The starting design is a 94-residue minibinder that lays two helices against Mediator of RNA polymerase II transcription subunit 28 from Apatococcus.

Target sequence: MPQTTPAAELLQELNRLVAALLTLKPLSTPLETQAQAEAAAQKFAVCIATLRQRLEDHQREHPPSKLQKLQQEEAHLRAEVQRQEAAVANFREKSVKWQQQCANLLRQHEQVLALPSRPMRPTEAPDPMSE

Starting binder: NEELEELLRELRELQRREALVSEFYAEAEAGYRRARARLDAAEDDDDDDDDEAEELRELMEIYGIALAFFAYVIRELEEVIELMERVIEPMEAQ

Here is the predicted structure of the unmutated complex.
């Protein structure tokens, strides 16, 4: 039997899919890109499920003690809080950027409205003048 | 402990792949934004080439597909990495 592990299979498939998507040149249409991404996602899902099952089987064979289980749950919850705090920080950063962009657009809009004359309306172009 | 060393090797490789896909996500996001900016400029110009705008819309759709795929991969990798860390932690404590 080949000695390919589920992680090695996952990484090989990921490399192939990423290379195809990063070039974008061999994939000339959105339909072809979607089909390839869906096929890649299906293969990736199989590989990740296999790896997850192996890890869950290992946990079943070597169950943590009650103390270790509580410590792992505490660590998991702490990590989740940190991830949520990072997401909030990232959202705040993007919100400030959005606010700045909106302020710039509003300033530009106010400058246009304050102009003494406005561009001619496109519905009725002026007649070219004969001399 | 050969089993532990093997699991640690696999964990490091998964983490490396997650970082790589995150870089690809950032590159695809930048590409989407550049295509959007070019499309916005083209649609504001009456001299615009309709073929260019259509190509830019297709490019934006392709980047969107890539972004969705990379986000899915990153999420799944993070979940598996967390599970693997939970498997490894008691083994390191021994």
């Amino acid at each position: 039997m080949p000695q390919t592990t589920p992680a090695a299979e996952l990484l090989q498939e990921l490399n192939r899919l990423v290379a195809a998507l990063l070039t974008l040149k061999p994939l000339s249409t959105p339909l072809e890109t979607q089909a390839q991404a869906e096929a890649a996602a299906q293969k990736f899902a199989v590989c990740i499920a296999t790896l997850r099952q192996r890890l869950e089987d290992h946990q079943r064979e070597h169950p943590p003690s009650k103390l270790q289980k509580l410590q792992q749950e505490e660590a998991h919850l702490r990590a989740e809080v940190q991830r949520q705090e990072a997401a909030v920080a990232n959202f705040r950063e993007k919100s400030v950027k959005w606010q700045q962009q909106c302020a710039n657009l509003l300033r530009q809009h106010e400058q246009v409205l304050a102009l003494p004359s406005r561009p001619m309306r496109p519905t009725e172009a002026p007649d070219p003048m004969s001399e | 402990n050969e089993e532990l060393e093997e699991l640690l090797r696999e964990l490091r490789e998964l983490q490396r792949r997650e970082a790589l896909v995150s870089e690809f996500y950032a590159e695809a996001e930048a590409g989407y934004r550049r295509a959007r900016a070019r499309l916005d400029a083209a649609e504001d110009d009456d001299d615009d080439d309709d073929d260019e705008a259509e190509e830019l819309r297709e490019l934006m759709e392709i980047y969107g597909i890539a972004l969705a795929f990379f986000a899915y991969v990153i999420r799944e990798l993070e979940e598996v990495i967390e599970l693997m860390e939970r498997v490894i932690e008691p083994m390191e404590a021994q």

The binder's first helix follows the target from Ala7 to Leu22. Its second makes most of the contacts, running from target Pro30 past Phe44 to Leu55 and beyond, with binder Glu76 and Glu79 forming salt bridges to target Arg52. All structures here are computed, and effects on binding are judged from those models rather than measured.

Each variant is compared with the template, the best design so far. Substitutions are always in the binder, and they come in groups, so their individual effects remain uncertain.

## Variant 1

The substitutions are Glu10→Asp, Arg17→Ala, Tyr63→Asn and Met84→Pro. Glu10 pairs with target Arg54, Arg17 meets target Leu11, Leu14 and Asn15, Met84 covers target Leu51 and Leu55, and Tyr63 has no consistent partner.

The set is predicted to destabilize the complex greatly. Asp10 keeps the salt bridge, but Ala17 and Pro84 give up most of their predecessors' contacts, and the binder moves. Proline probably also distorts the second helix.

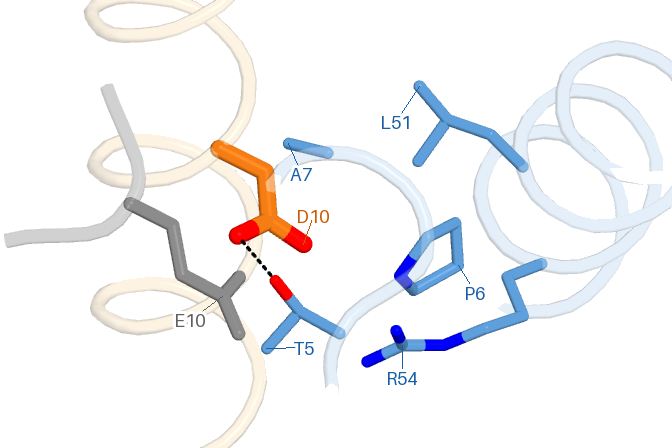
Glu10→Asp near target Ala7 and Arg54, with the old side chain gray, the new one orange and target residues blue. Throughout, dashed lines are the polar contacts of just the one model drawn; the discussion ignores those that don't recur across predictions.

## Variant 2

This variant combines Phe24→Asn, Arg33→Asp, Ala66→Leu and Phe69→Tyr. Phe24 rests on target Val18 and Leu22, and Phe69 on target Leu17, Leu21, Ala40 and Ala41. Arg33 and Ala66 make no lasting contact.

These changes are predicted to stabilize the complex, and the variant becomes the template. The binder resettles, with Leu66 reaching target Pro26 and Thr33, and Asn24 hydrogen-bonding to the backbone of target Leu22. Tyr69 trades target Leu17 for Leu24 and Ala37, while Asp33 stays uninvolved. Filling the space beside the target's loop plausibly helps.

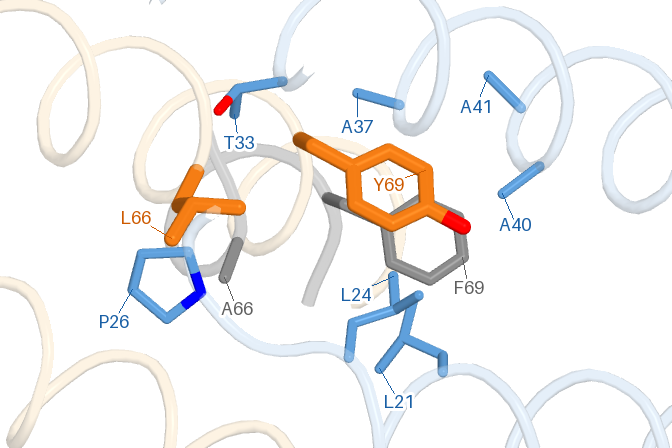
Phe69→Tyr and Ala66→Leu among target Leu21, Leu24, Pro26, Thr33 and Ala37.

## Variant 3

Glu79→Asp, Glu82→Phe and Arg86→Asn alter the second helix. Glu79 bridges to target Arg52, Glu82 grazes target His76, and Arg86 contacts target Gln72.

The prediction is a less stable complex. Phe82 gains target Ala75 and His76, and Asn86 retains target Gln72, but Asp79 loses the salt bridge, probably because it is one carbon shorter.

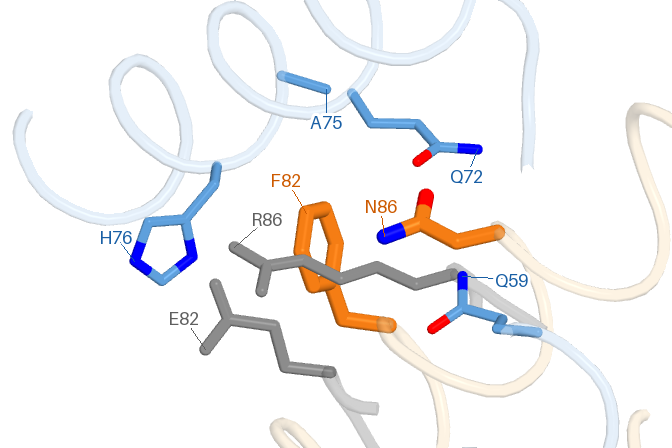
Arg86→Asn and Glu82→Phe near target Gln72, Ala75 and His76.

## Variant 4

Here the substitutions are Glu6→Pro, Leu14→Phe, Phe70→Ala and Glu82→Tyr. Glu6 touches target Ala8, Leu14 lies against target Leu14 and Asn15, Phe70 meets target Leu21, and Glu82 skims target His76.

A large destabilization is predicted. Tyr82 reaches target His76, but the other three positions lose their partners. A helical proline and the missing ring at 70 are both plausible causes.

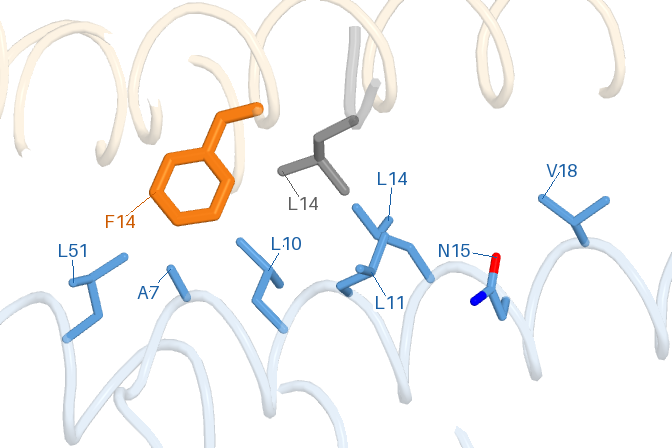
Leu14→Phe with target Leu11, Leu14 and Asn15.

## Variant 5

Leu14→Phe now comes with Arg17→Met and Asn24→Val. Leu14 and Arg17 both engage target Asn15, and Asn24 bonds to the backbone of target Leu22.

Together they are predicted to destabilize the complex. Phe14 moves to target Leu10, Leu11 and Leu51, while Met17 and Val24 make only nonpolar contacts. These seem a poor exchange for the lost hydrogen bonds.

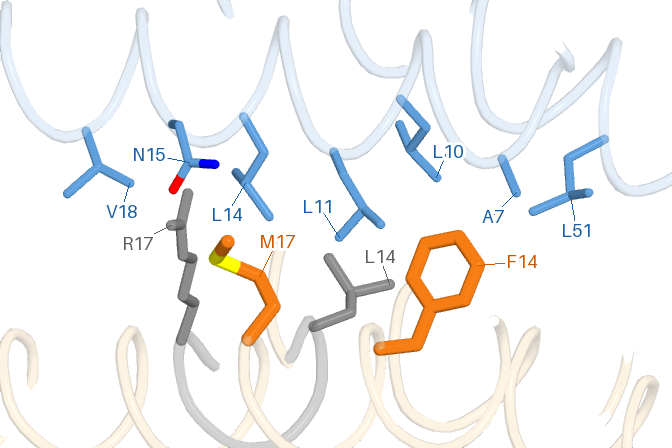
Leu14→Phe and Arg17→Met near target Leu11, Leu14, Asn15 and Leu51.

## Variant 6

This variant carries Leu14→Phe, Tyr63→Asn and Ile65→Ala. Leu14 adjoins target Leu14 and Asn15, Tyr63 now leans on target Pro26, and Ile65 spans target Pro30, Thr33 and Gln34.

Predicted stability falls. Phe14 finds target Leu14 and Leu51, but Asn63 loses contact and Ala65 keeps only target Gln34. The smaller side chains likely leave the region around the target's loop underfilled.

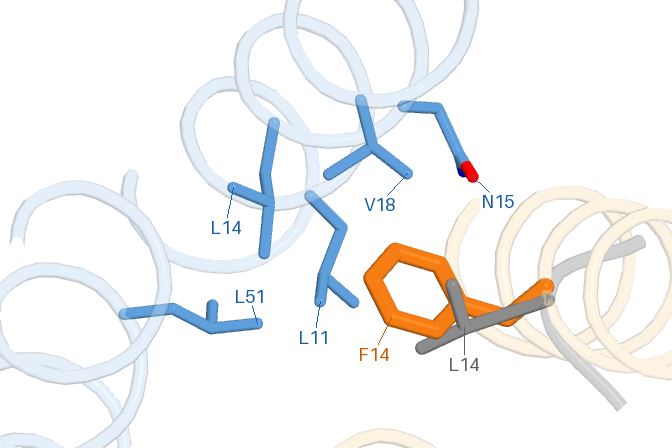
Leu14→Phe beside target Leu14, Asn15 and Leu51.

## Variant 7

The set is Arg17→Gln, Leu66→Tyr, Glu89→Ala and Pro90→Ser. Arg17 bonds to the backbone of target Asn15, Leu66 contacts target Pro26 and Thr33, Glu89 brushes target Gln71 and Gln72, and Pro90 meets target Gln68.

The complex is predicted to lose stability. Gln17 still bonds to target Asn15, and Ala89 gains a backbone hydrogen bond with target Gln68. However, Tyr66 swaps target Pro26 for Leu24 and Ser90 makes only faint contact, either of which may account for the loss.

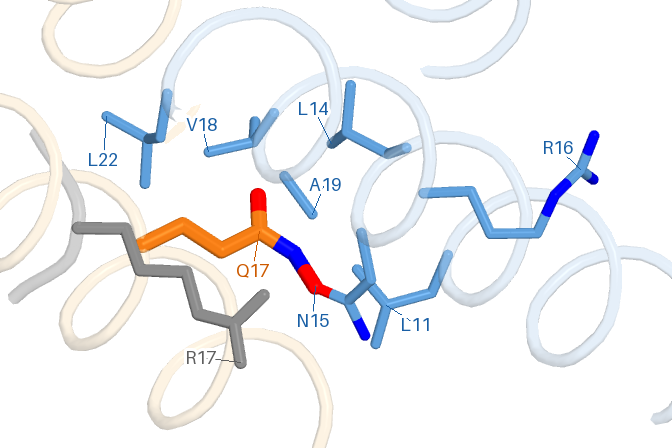
Arg17→Gln near target Leu14 and Asn15.

## Variant 8

Arg17→Asn, Ile65→Leu, Arg86→Lys and Pro90→Tyr are made together. The old residues contact, respectively, target Asn15, the patch around target Pro30, target Gln72 and target Gln68.

This combination is predicted to destabilize the complex. Leu65 keeps all of isoleucine's partners, and Asn17 bonds to target Asn15. Lys86 and Tyr90 leave their glutamines, the latter for target His62, so the cost may lie at the binder's C-terminal end.

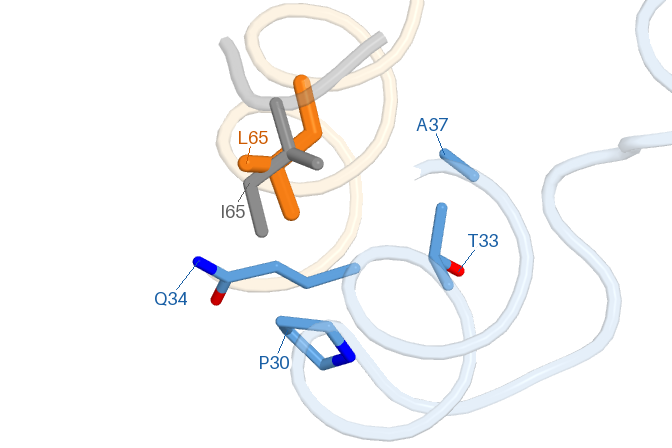
Ile65→Leu against target Pro30, Thr33 and Gln34.

## Variant 9

The substitutions are Leu11→Tyr, Asn24→Trp, Ile62→Asn and Ile65→Thr. Leu11 grazes target Leu11, and Asn24 bonds to target Leu22. The two isoleucines cover target Pro26, Thr29, Pro30, Thr33 and Gln34 between them.

The models point to a less stable complex, with the binder repositioned. Tyr11 has no partner, and Trp24 lies on target Val18. Asn62 and Thr65 form new hydrogen bonds but abandon the target's prolines, suggesting that this patch prefers nonpolar cover.

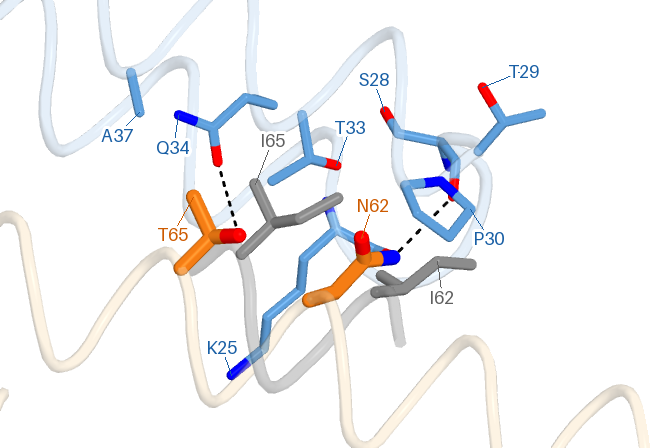
Ile62→Asn and Ile65→Thr near target Ser28, Pro30, Thr33 and Gln34.

## Variant 10

This variant introduces Glu6→Thr, Leu20→Met, Glu58→Phe and Glu82→His. Glu6, Leu20 and Glu58 touch target Ala8, Leu22 and Pro30 respectively, and Glu82 just reaches target His76.

Predicted stability drops sharply. His82 hydrogen-bonds to target His76, but Thr6 and Met20 lose contact and Phe58 only skims target Thr29. Small losses at separate sites may add up.

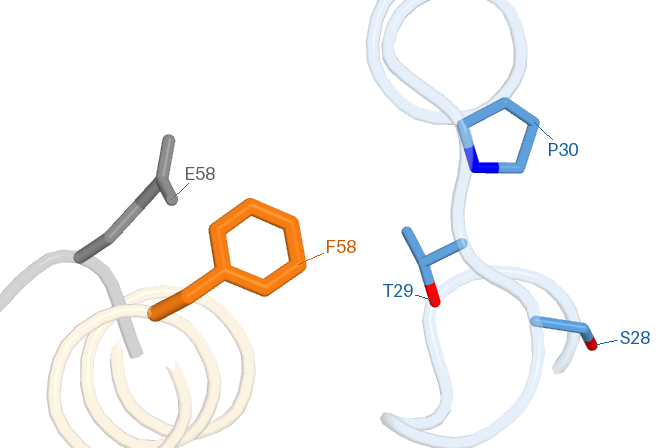
Glu58→Phe beside target Ser28, Thr29 and Pro30.

## Variant 11

Glu10→Thr is combined with Leu77→Tyr and Glu89→Asp. In the template, Glu10 contacts target Leu11 and Gln12 and hydrogen-bonds to Asn15. Leu77 sits among target Leu14, Val18 and Phe44, and Glu89 is peripheral.

The trio is predicted to destabilize the complex. Thr10 loses the hydrogen bonds, Tyr77 keeps only target Phe44, and Asp89 has no partner. Threonine is probably too short, and tyrosine may fit poorly between the target's helices.

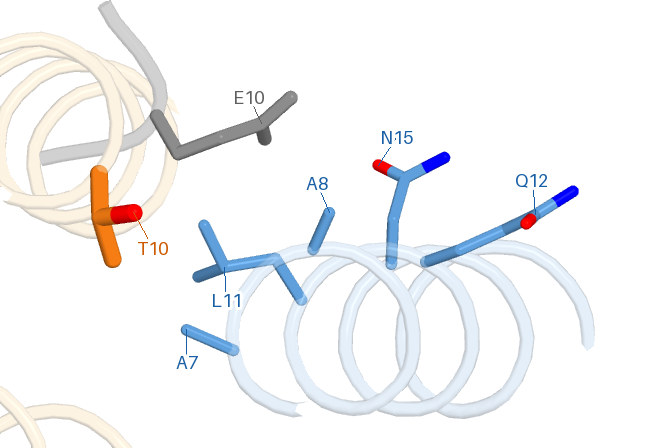
Glu10→Thr near target Leu11, Gln12 and Asn15.

## Variant 12

The changes are Glu58→Gln, Leu83→Arg and Pro90→Gly. Glu58 touches target Pro30, Leu83 rests against target Arg52 and Leu55, and Pro90 meets target Gln68.

Destabilization is predicted. Gln58 keeps its contact, while Gly90 retains little. Arg83 gains a salt bridge to target Glu56 but sits close to target Arg52, and that repulsion may outweigh the gain.

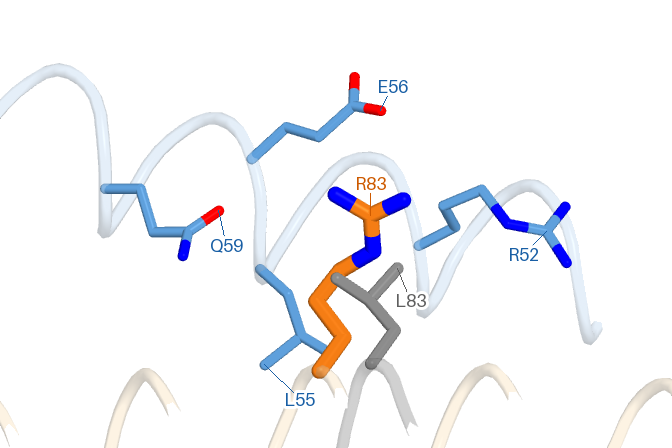
Leu83→Arg among target Arg52, Leu55 and Glu56.

## Variant 13

This variant has Glu6→Lys, Leu14→Lys, Ile65→Ser and Tyr72→Arg. The original residues contact, in order, target Ala8, target Leu14 and Asn15, the patch around target Pro30, and target Phe44.

The set is predicted to destabilize the complex severely. The modelled placement is too uncertain to assign contacts, but putting charged or polar groups at three largely nonpolar contacts is a likely cause.

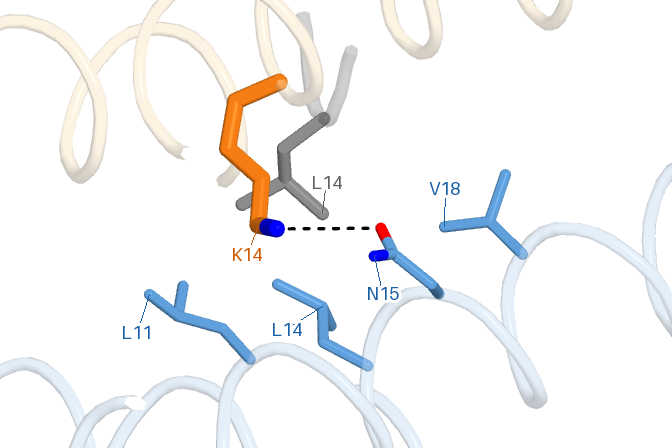
Leu14→Lys with target Leu11, Leu14, Asn15 and Val18.

## Variant 14

The substitutions are Glu13→Ile, Ala28→Asn and Tyr69→Leu. Glu13 touches target Asn15, Ala28 has no regular partner, and Tyr69 contacts target Leu21, Leu24, Ala37, Ala40 and Ala41.

A more stable complex is predicted, so this becomes the template. Ile13 keeps target Asn15, Asn28 grazes target Pro26, and Leu69 retains target Leu21, Ala37 and Ala41. The contacts do not explain the gain, though leucine may suit this nonpolar surface without having a hydroxyl to bury.

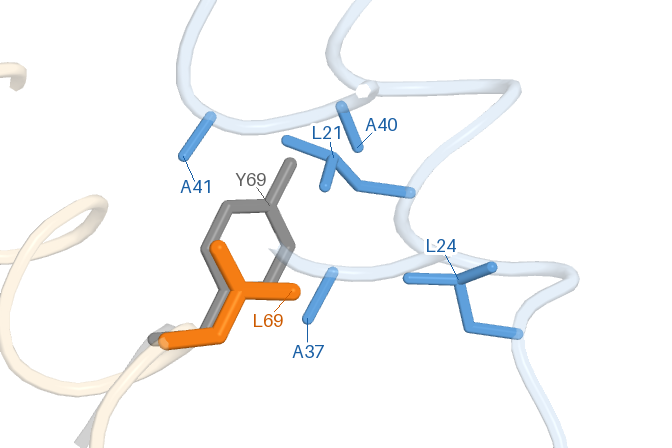
Tyr69→Leu among target Leu21, Ala37 and Ala41.

## Variant 15

Leu14→Phe is joined by Phe70→Arg and Glu76→Thr. Leu14 engages target Leu14 and Asn15, Phe70 now only brushes target Leu21, and Glu76 touches target Phe44 while pairing with Arg52.

These are predicted to destabilize the complex greatly. Arg70 bonds to the backbone of target Leu21 and Leu24, and Phe14 adds target Leu11. However, Thr76 cannot form the salt bridge, and binder Glu10, Arg17 and Asn24 each lose a backbone hydrogen bond. Those losses probably dominate.

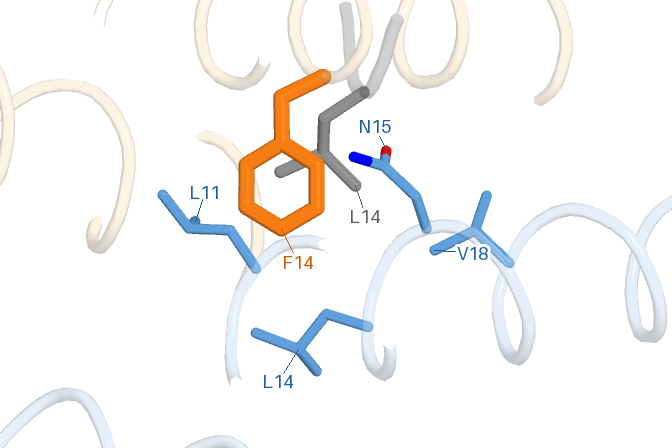
Leu14→Phe near target Leu11, Leu14 and Asn15.

## Variant 16

This variant combines Leu14→Tyr, Ile62→Leu, Ile65→Val and Met91→Tyr. Leu14 contacts target Leu14 and Asn15, the isoleucines flank target Pro30 and Thr33, and Met91 touches target His58.

Predicted stability is essentially unchanged, and the template stays. Tyr14 meets target Leu11, Leu14 and Leu51, and Tyr91 hydrogen-bonds to target His58. Leu62 adds target Ser28, while Val65 loses target Pro30. Gains and losses seem to balance, so a ring at position 14 can be accommodated.

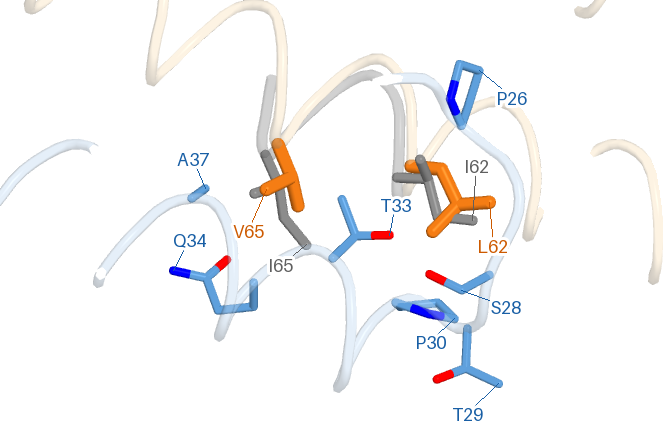
Ile62→Leu and Ile65→Val near target Pro26, Pro30, Thr33 and Gln34.

## Variant 17

The set is Leu11→Lys, Val21→Gly, Glu61→Phe and Ile65→Thr. Leu11 skims target Leu11, Val21 meets target Leu22, Glu61 touches target Pro30, and Ile65 spans target Pro30, Thr33 and Gln34.

The variant is predicted to destabilize the complex. Phe61 adds target Gln34, but Thr65 keeps only target Thr33, Lys11 has no partner and Gly21 hardly reaches the target. Glycine may also loosen the first helix.

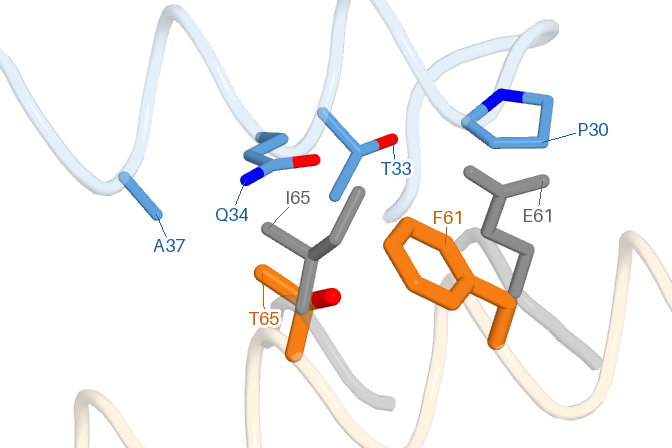
Ile65→Thr and Glu61→Phe beside target Pro30, Thr33 and Gln34.

## Variant 18

The substitutions are Leu14→Ser, Arg17→Leu, Ile65→Glu and Phe70→Trp. Leu14 and Arg17 engage target Asn15, Ile65 covers the patch around target Pro30, and Phe70 grazes target Leu21.

A much less stable complex is predicted. Leu17 lies against target Leu14 and Asn15 without the hydrogen bond, and Trp70 rests on target Leu21. Ser14 is almost out of contact and Glu65 keeps only target Gln34, so lost nonpolar contact on both helices is a likely cause.

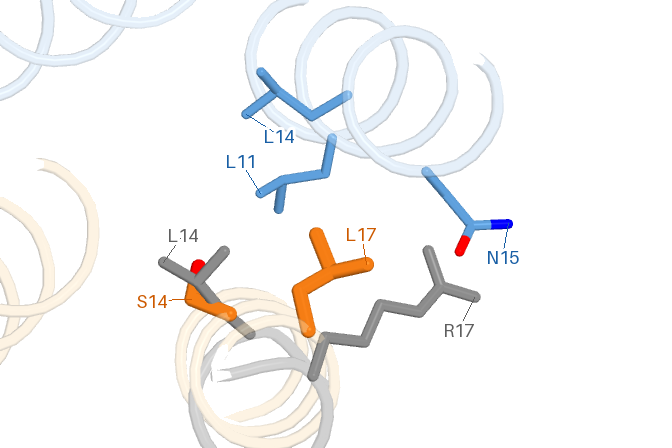
Arg17→Leu and Leu14→Ser near target Leu11, Leu14 and Asn15, with the old binder superimposed on the new pose.

## What the target asks of a binder

The best design is variant 14, whose confidently modelled complex is predicted to be far more stable than the starting one. It carries Glu13→Ile, Phe24→Asn, Ala28→Asn, Arg33→Asp, Ala66→Leu and Phe69→Leu.

Final binder: NEELEELLRELRILQRREALVSENYAENEAGYDRARARLDAAEDDDDDDDDEAEELRELMEIYGILLALFAYVIRELEEVIELMERVIEPMEAQ

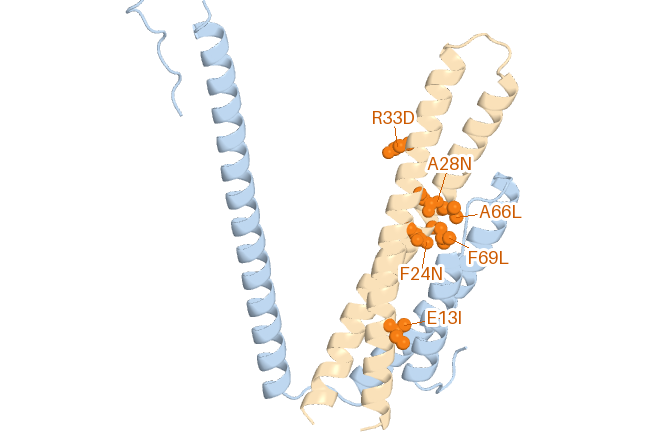
The whole final complex, with the target pale blue, the binder pale orange and side chains that differ from the start as orange spheres.

The predictions favor a continuous nonpolar face on the binder's second helix. Aliphatic side chains at 62, 65 and 66 cover the target from Leu24 to Gln34, and Leu69 meets target Leu21, Ala37 and Ala41. Binder Tyr72, Val73 and Leu77 surround target Phe44, while Leu83, Met84 and Val87 gather around target Leu55.

They also favor keeping specific polar partners: full-length glutamates at binder 76 and 79 for target Arg52, Glu10 and Arg17 for target Asn15, and Asn24 for the backbone of target Leu22. Binder position 14 appears to need a sizeable, largely nonpolar side chain.

Although no substitution is tested alone, the models argue against proline or glycine within the helices, small or polar residues at 62 and 65, positive charge beside target Arg52, and gaining peripheral contacts at the expense of central ones.